# Mutations in a nanobody modelled against bacterial ATP synthase epsilon chain

Target, the bacterial ATP synthase epsilon chain: MALNVELVSPTQQVWSGQAVMVSARTTDGDLGILPGHTPLFGVLVDGAVSIKGVDGTTKEFNVQGGFLSVSNNRVSILTESVN

Starting nanobody (VHH), numbered sequentially along the chain: QVQLQESGGGLVQAGGSLRLSCAASGTSFIVLRMGWYRQAPGKERELVAGIRLDLSTKYADSVKGRFTISRDNAKNTVYLQMNSLKPEDTAVYYCAVLVFLSDSPPEFKDYWGQGTQVTVSS

A model of the two together, with the target as the first chain:
Amino acid sequence: MALNVELVSPTQQVWSGQAVMVSARTTDGDLGILPGHTPLFGVLVDGAVSIKGVDGTTKEFNVQGGFLSVSNNRVSILTESVN
Amino acid sequence: QVQLQESGGGLVQAGGSLRLSCAASGTSFIVLRMGWYRQAPGKERELVAGIRLDLSTKYADSVKGRFTISRDNAKNTVYLQMNSLKPEDTAVYYCAVLVFLSDSPPEFKDYWGQGTQVTVSS
């Protein structure tokens, strides 16, 4: 079972694909999301978002704010910018 | 789909204070960033202050220490408290918001207010 992940900003889709884990930093603390996670809304702080793909590779993105939404193994990460 | 309602402008003497507010209303949206821009006659529009969903702020150097931005996320409303006003602050002030529209198709969108005049007399 895998997560369907999308990381987007106003100007581009930064990452899209299937993942086994997503980690992120929120105003309520750091979190890790695995397949089967219950619904979640998180407000992002500036920091790293890490996505471990189903191919075993891990990508890390420094995001500038935004939010994260989890539902039905879908993870949407909407950020103002990525650097 | 999102409407902005601005208030709080007007005429004030130098050294005085004004408080601007801007409320975003509509359906199926999240406001990521809210802020205020201003445009004086003969000048380009410039950022005055911005505030993000996590409440972090950014200010133009010319207003630091005098202006304070805040937001009420429950009301989707942004406020600009303007203290120690100077004639150089005279401009039309525009509310600006970056939202994410969660309807289909989902998209980021910028909305601008109609502008409110702030006039600071000496």

All structures and binding outcomes were computed rather than measured, with each effect inferred from a predicted complex and the rating of its interface.

## R52K/F108D

R52K/F108D was predicted to diminish binding sharply relative to the starting design, the initial parent, and yielded no reliable complex. In the parent, CDR2 Arg52 formed a salt bridge with target Asp46 and lay against Glu80, while CDR3 Phe108 covered target Val8, Ser9, Pro10 and Leu78. Lysine preserved the charge with less reach, whereas aspartate brought a charge to a largely nonpolar patch. Either change could have been responsible.

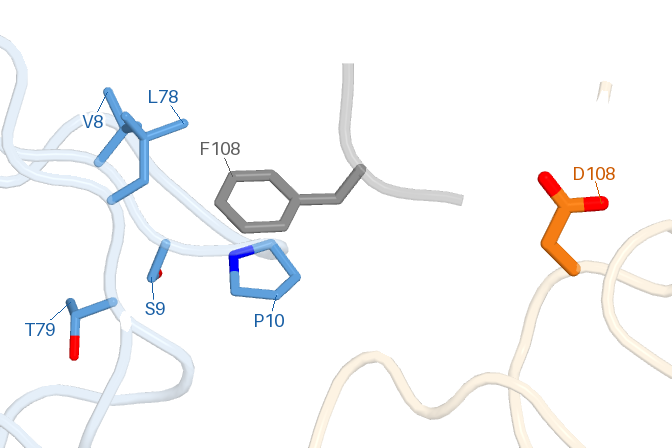
F108D overlaid on the parent's pose near target Val8, Ser9, Pro10, Leu78 and Thr79, with the old side chain gray, the new one orange and target residues blue. In every panel, a dashed line is a polar contact in that particular model; some don't hold up in repeat predictions, and the text doesn't count them.

## L53G

L53G was far inferior by the score, and its placement on the target was uncertain. CDR2 Leu53 had rested against target Val43. Glycine removed that hydrophobic side chain and probably loosened the loop, which also carried Arg52.

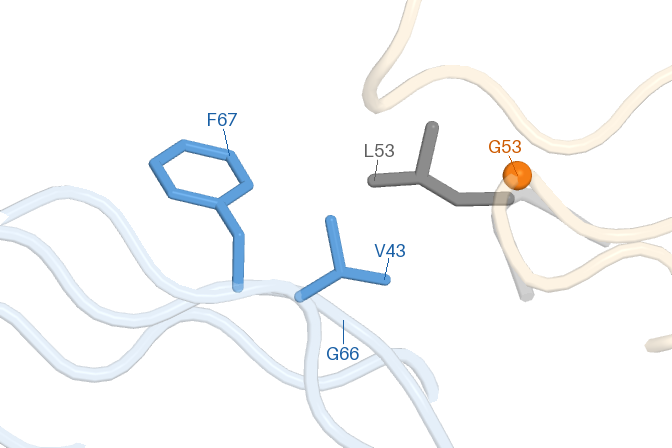
L53G on the parent's pose, with target Val43, Gly66 and Phe67.

## R33G

With R33G, predicted binding was greatly reduced and no dependable binding mode emerged. CDR1 Arg33 had formed a salt bridge with target Glu80. Glycine offered neither charge nor reach, suggesting that this ion pair helped to position the nanobody.

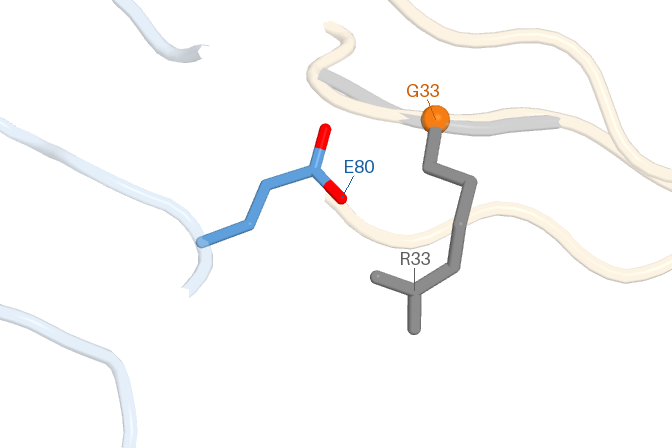
R33G on the parent's pose, beside target Glu80.

## R52L/L98P/F108L

R52L/L98P/F108L underperformed severely in silico, leaving the complex poorly defined. Leucine could not replace the salt bridge from Arg52 to target Asp46, and it offered less surface than Phe108 to the patch around target Pro10. CDR3 Leu98 had only grazed target Pro10 and Glu80, but proline may have distorted the base of the loop. The three effects could not be separated.

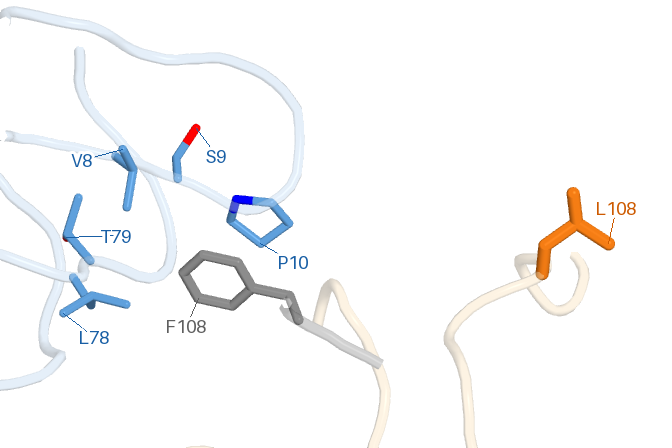
F108L on the parent's pose, with target Val8, Ser9, Pro10, Leu78 and Thr79.

## R52V/F108V

R52V/F108V was expected to hurt binding badly, and no credible pose was found. Two long side chains became short, branched ones. Valine at 52 could not pair with target Asp46, and valine at 108 was probably too small to span the target surface from Val8 to Leu78.

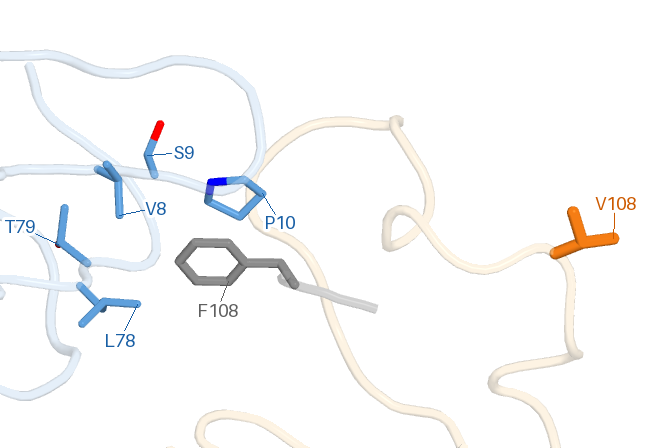
F108V on the parent's pose, facing target Val8, Ser9, Pro10, Leu78 and Thr79.

## F100Y

F100Y was predicted to boost binding and became the parent. CDR3 Tyr100 lay against target Phe67 and Leu78, as phenylalanine had. The retained ring suited these hydrophobic partners, and the added hydroxyl may have been comfortable near solvent, although the unchanged contacts did not explain the gain.

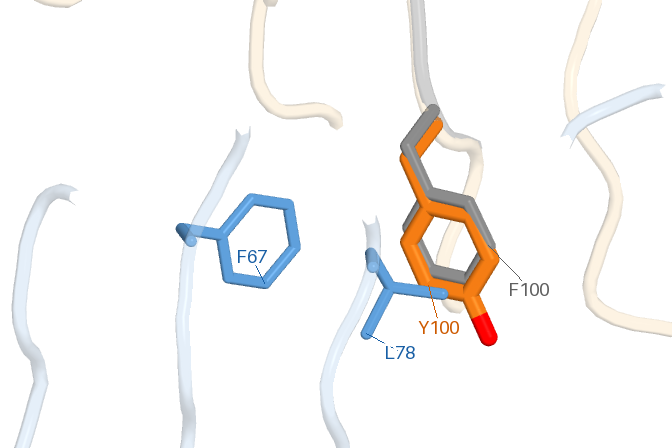
F100Y with target Phe67 and Leu78.

## R33N/D54F/F108E

R33N/D54F/F108E was far inferior to the new parent by the score and could not be placed with confidence. Asparagine lacked the charge with which Arg33 had engaged target Glu80, and glutamate put an acid where Phe108 had met mostly nonpolar residues. CDR2 Asp54 had only brushed target Thr27, Val43, Leu44 and Val45. Whether a bulky ring suited that spot remained unresolved in this combination.

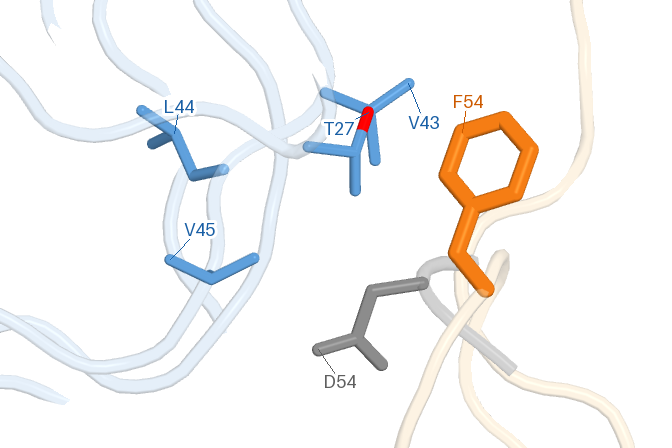
D54F on the parent's pose, near target Thr27, Val43, Leu44 and Val45.

## P105S

P105S left predicted binding essentially unchanged and was not carried forward. Neither proline nor serine at this CDR3 position made a persistent contact with the target, and the rigidity of proline appeared dispensable here.

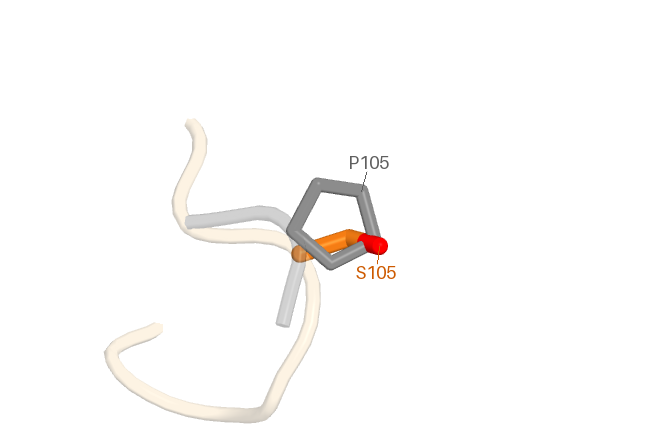
P105S, with no target residue close enough to draw.

## S102L/P106G

S102L/P106G outperformed the parent in silico and replaced it. Neither CDR3 position touched the target consistently before or after mutation, so direct contacts did not account for the result. Exchanging proline for glycine may have freed the backbone near Phe108, but a contribution from Leu102 was equally possible.

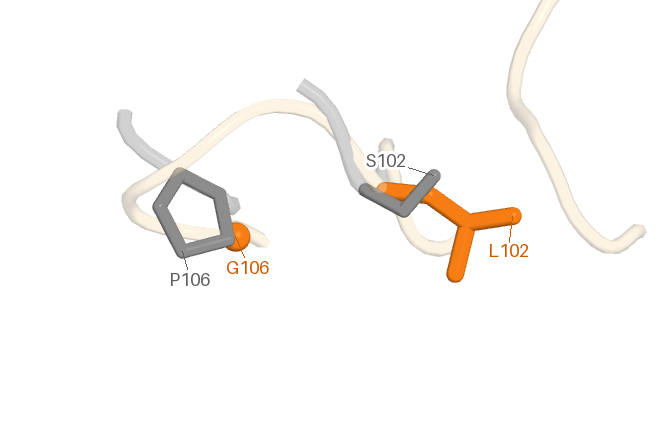
S102L/P106G, with no target residue within drawing range.

## F29M/V99A/D103G

Predicted binding was improved by F29M/V99A/D103G, and this candidate became the parent. Position 29 in CDR1 and positions 99 and 103 in CDR3 had no stable target contact in either form, yet the packing of other nanobody residues shifted. Leu32 gained contact with target Gly66, and Leu98 settled against target Pro10. Meanwhile Ile30 left target Phe41, and both Leu32 and Tyr100 left target Phe67. The smaller or more flexible side chains may have let the loops reseat, though no single mutation could be credited.

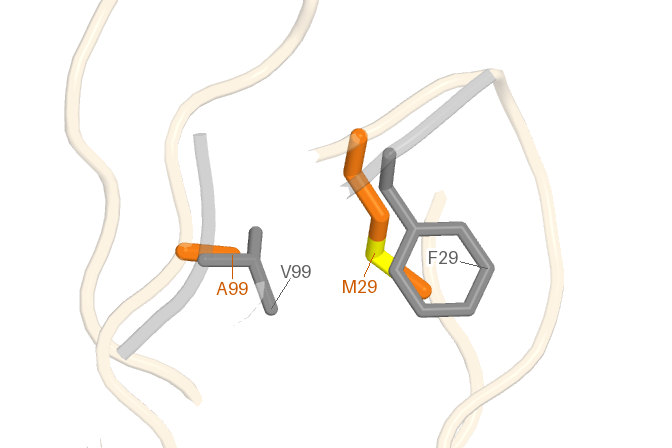
F29M and V99A, with no target residue near enough to show.

## R52E

R52E was predicted to diminish binding drastically and gave no trustworthy complex. In this parent, Arg52 still formed its salt bridge with target Asp46. Glutamate reversed the charge near both Asp46 and Glu80 of the target, presumably turning attraction into repulsion. As a single mutation, it showed that position 52 was sensitive independently of position 108.

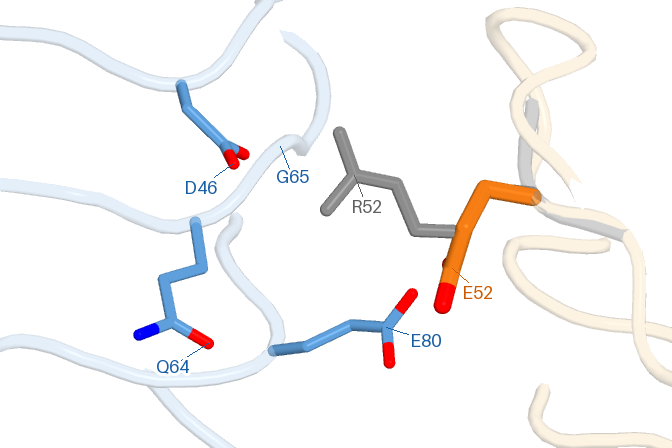
R52E on the parent's pose, with target Asp46, Gln64, Gly65 and Glu80.

## L53R

L53R underperformed by a wide margin in silico, with no well-defined binding mode. Leu53 had by then been in contact with both Val43 and Phe67 of the target, a hydrophobic pair poorly suited to a long, charged side chain. Together with L53G, this suggested that the site needed nonpolar bulk.

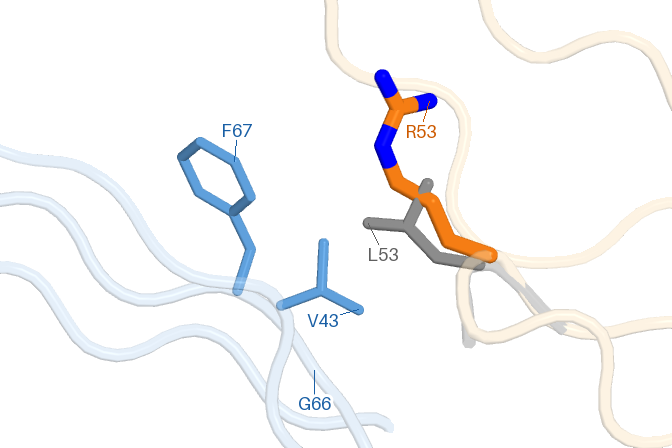
L53R on the parent's pose, beside target Val43, Gly66 and Phe67.

## F108L

F108L was inferior by the score. Leu108 kept the contacts with target Ser9 and Pro10 but lost those that phenylalanine had made with Val8 and Leu78. Hydrophobic character alone therefore seemed insufficient, and the broad aromatic ring was probably needed to cover the whole patch.

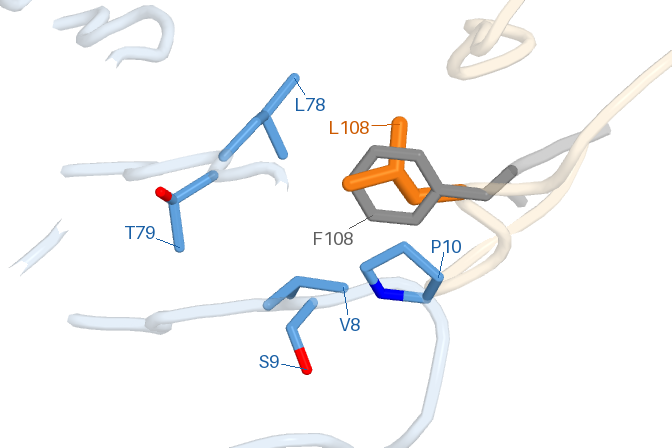
F108L with target Val8, Ser9, Pro10, Leu78 and Thr79.

## M29F/D54S/S104P

M29F/D54S/S104P, which included a reversion at position 29, was expected to hurt binding. Positions 29 and 104 made no lasting target contact before or after. Ser54 still skimmed target Thr27, Val43 and Leu44 but, unlike aspartate, did not reach Val45. Elsewhere, nanobody Arg52 gained packing and a salt bridge with target Glu80, while Leu53 lost target Phe67. The extra ion pair evidently did not offset the other changes, which may have included a stiffening of CDR3 by proline.

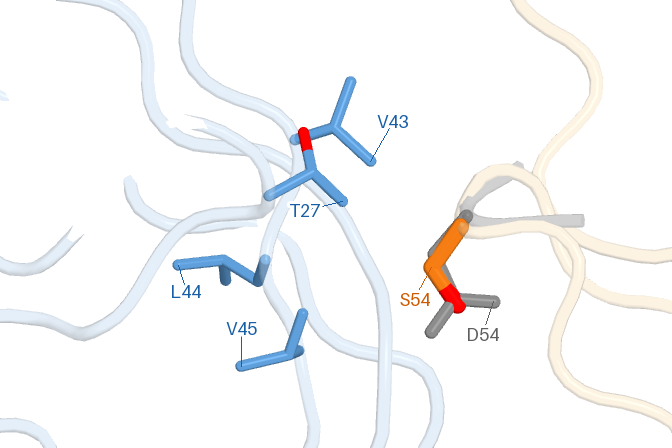
D54S with target Thr27, Val43, Leu44 and Val45.

## R33Q/F108M

Predicted binding fell steeply with R33Q/F108M, and the pose became unreliable. Glutamine could donate hydrogen bonds but could not reproduce the salt bridge between Arg33 and target Glu80. Methionine was nonpolar but lacked the flat face that Phe108 had presented to the patch around target Pro10. Their separate costs were not determined.

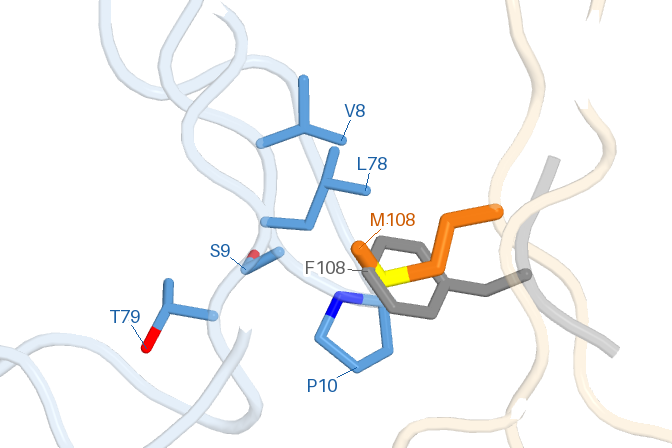
F108M near target Val8, Ser9, Pro10, Leu78 and Thr79.

## R52H/F108V

R52H/F108V was markedly inferior by the score and produced no convincing complex. Histidine, shorter than arginine and mostly neutral at physiological pH, was an unlikely partner for target Asp46. Valine simultaneously removed the ring through which Phe108 had contacted target Val8, Ser9, Pro10 and Leu78.

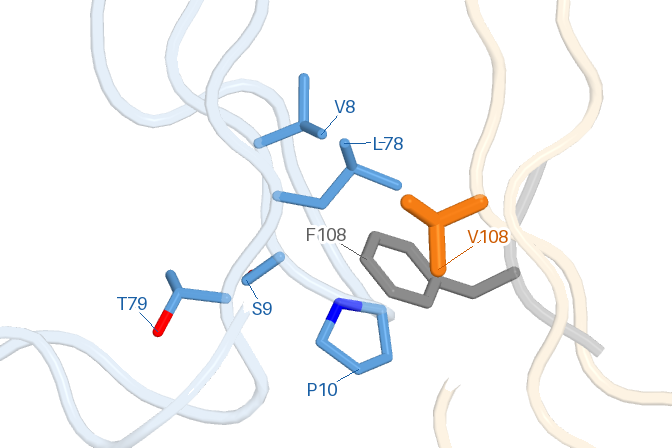
F108V beside target Val8, Ser9, Pro10, Leu78 and Thr79.

## F108V

F108V alone was predicted to diminish binding strongly. Val108 still touched target Pro10 and Leu78 but no longer reached Val8 or Ser9. The penalty exceeded that of leucine, consistent with a growing cost as the side chain shrank. This mutation might thus have accounted for much of the loss in the two earlier candidates that contained it.

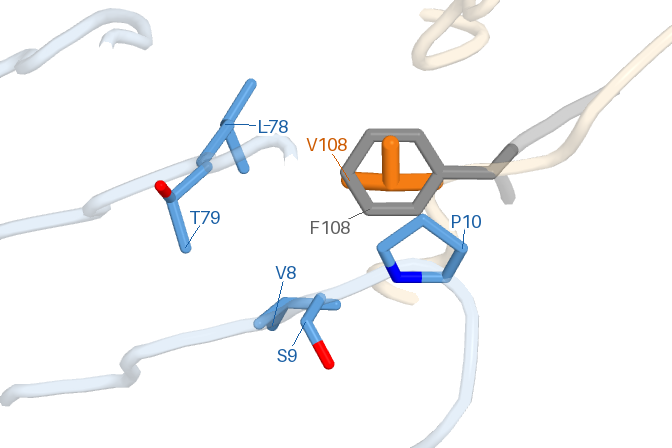
F108V with target Val8, Ser9, Pro10, Leu78 and Thr79.

## R52S/F108M

R52S/F108M was expected to hurt binding severely, and its position on the target remained in doubt. Serine was too short and lacked the charge to replace Arg52 opposite target Asp46, while methionine again displaced the Phe108 ring from the patch around target Pro10. Methionine was never tested alone, so its share of the loss was unknown.

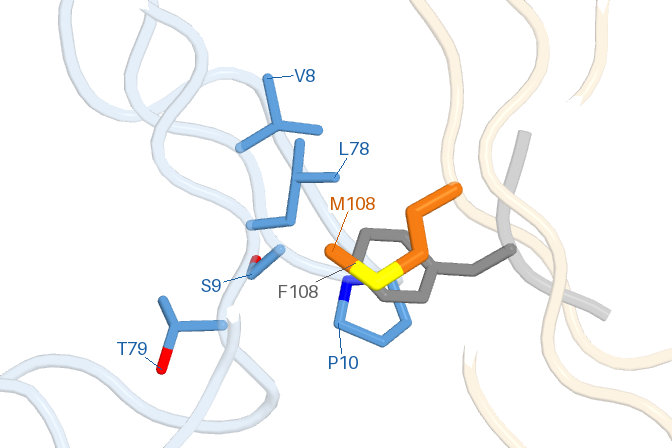
F108M facing target Val8, Ser9, Pro10, Leu78 and Thr79.

## L98N

Predicted binding was much reduced by L98N. Leu98 had been seated against target Pro10 and Glu80, whereas the polar asparagine held no consistent contact. Nanobody Phe108 also lost target Leu78, suggesting that Leu98 both touched the target and supported the packing of that ring.

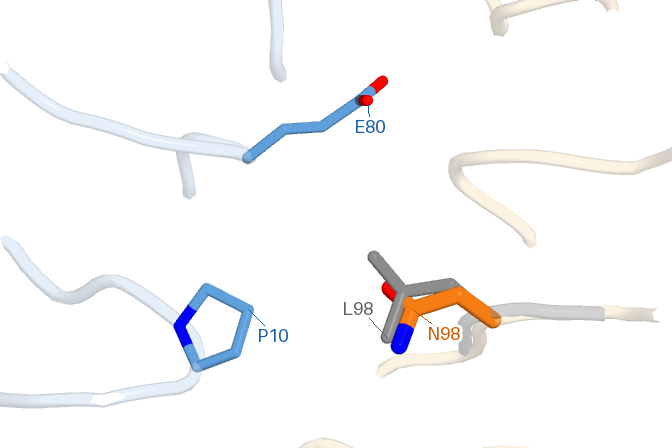
L98N with target Pro10 and Glu80.

## Final design and preferences of the target

The best design was the F29M/V99A/D103G candidate, which also carried F100Y and S102L/P106G. It far outperformed the starting nanobody in silico, although its interface was predicted with only moderate confidence.

Final sequence: QVQLQESGGGLVQAGGSLRLSCAASGTSMIVLRMGWYRQAPGKERELVAGIRLDLSTKYADSVKGRFTISRDNAKNTVYLQMNSLKPEDTAVYYCAVLAYLLGSPGEFKDYWGQGTQVTVSS

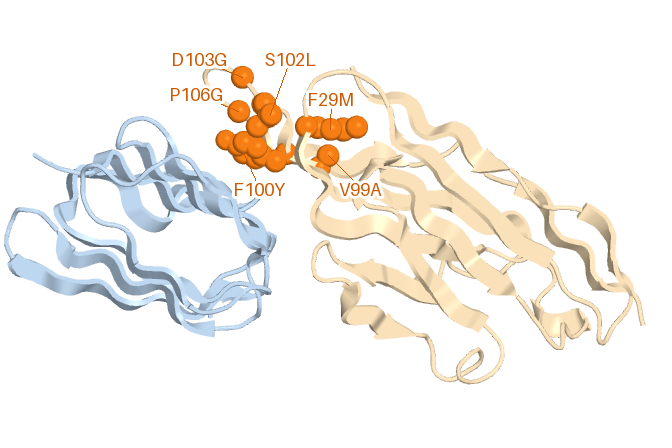
The whole final complex, with the target pale blue, the nanobody pale orange and side chains that differ from the start as orange spheres.

The predictions favored a binder that combined two salt bridges with broad hydrophobic coverage. Nanobody Arg33 paired with target Glu80 and Arg52 with target Asp46. Every candidate lacking either arginine fared much worse, although only R33G and R52E isolated those positions.

On the nonpolar surfaces, the models preferred phenylalanine at 108 across target Val8, Ser9, Pro10 and Leu78, leucine at 98 against Pro10 and Glu80, and leucine at 53 against Val43 and Phe67. Tyrosine was favored over phenylalanine at 100, beside target Leu78. Nanobody Ile30, on target Phe67 and Leu78, and Leu32, on target Gly66 and Glu80, completed the interface but were never varied.

Apart from F100Y, the predicted gains came from grouped mutations at loop positions without steady target contact, mostly in CDR3, making these the more promising places to vary. The predictions argued against removing either arginine, placing an acid at 52, shrinking the ring at 108, putting glycine or arginine at 53, or making position 98 polar.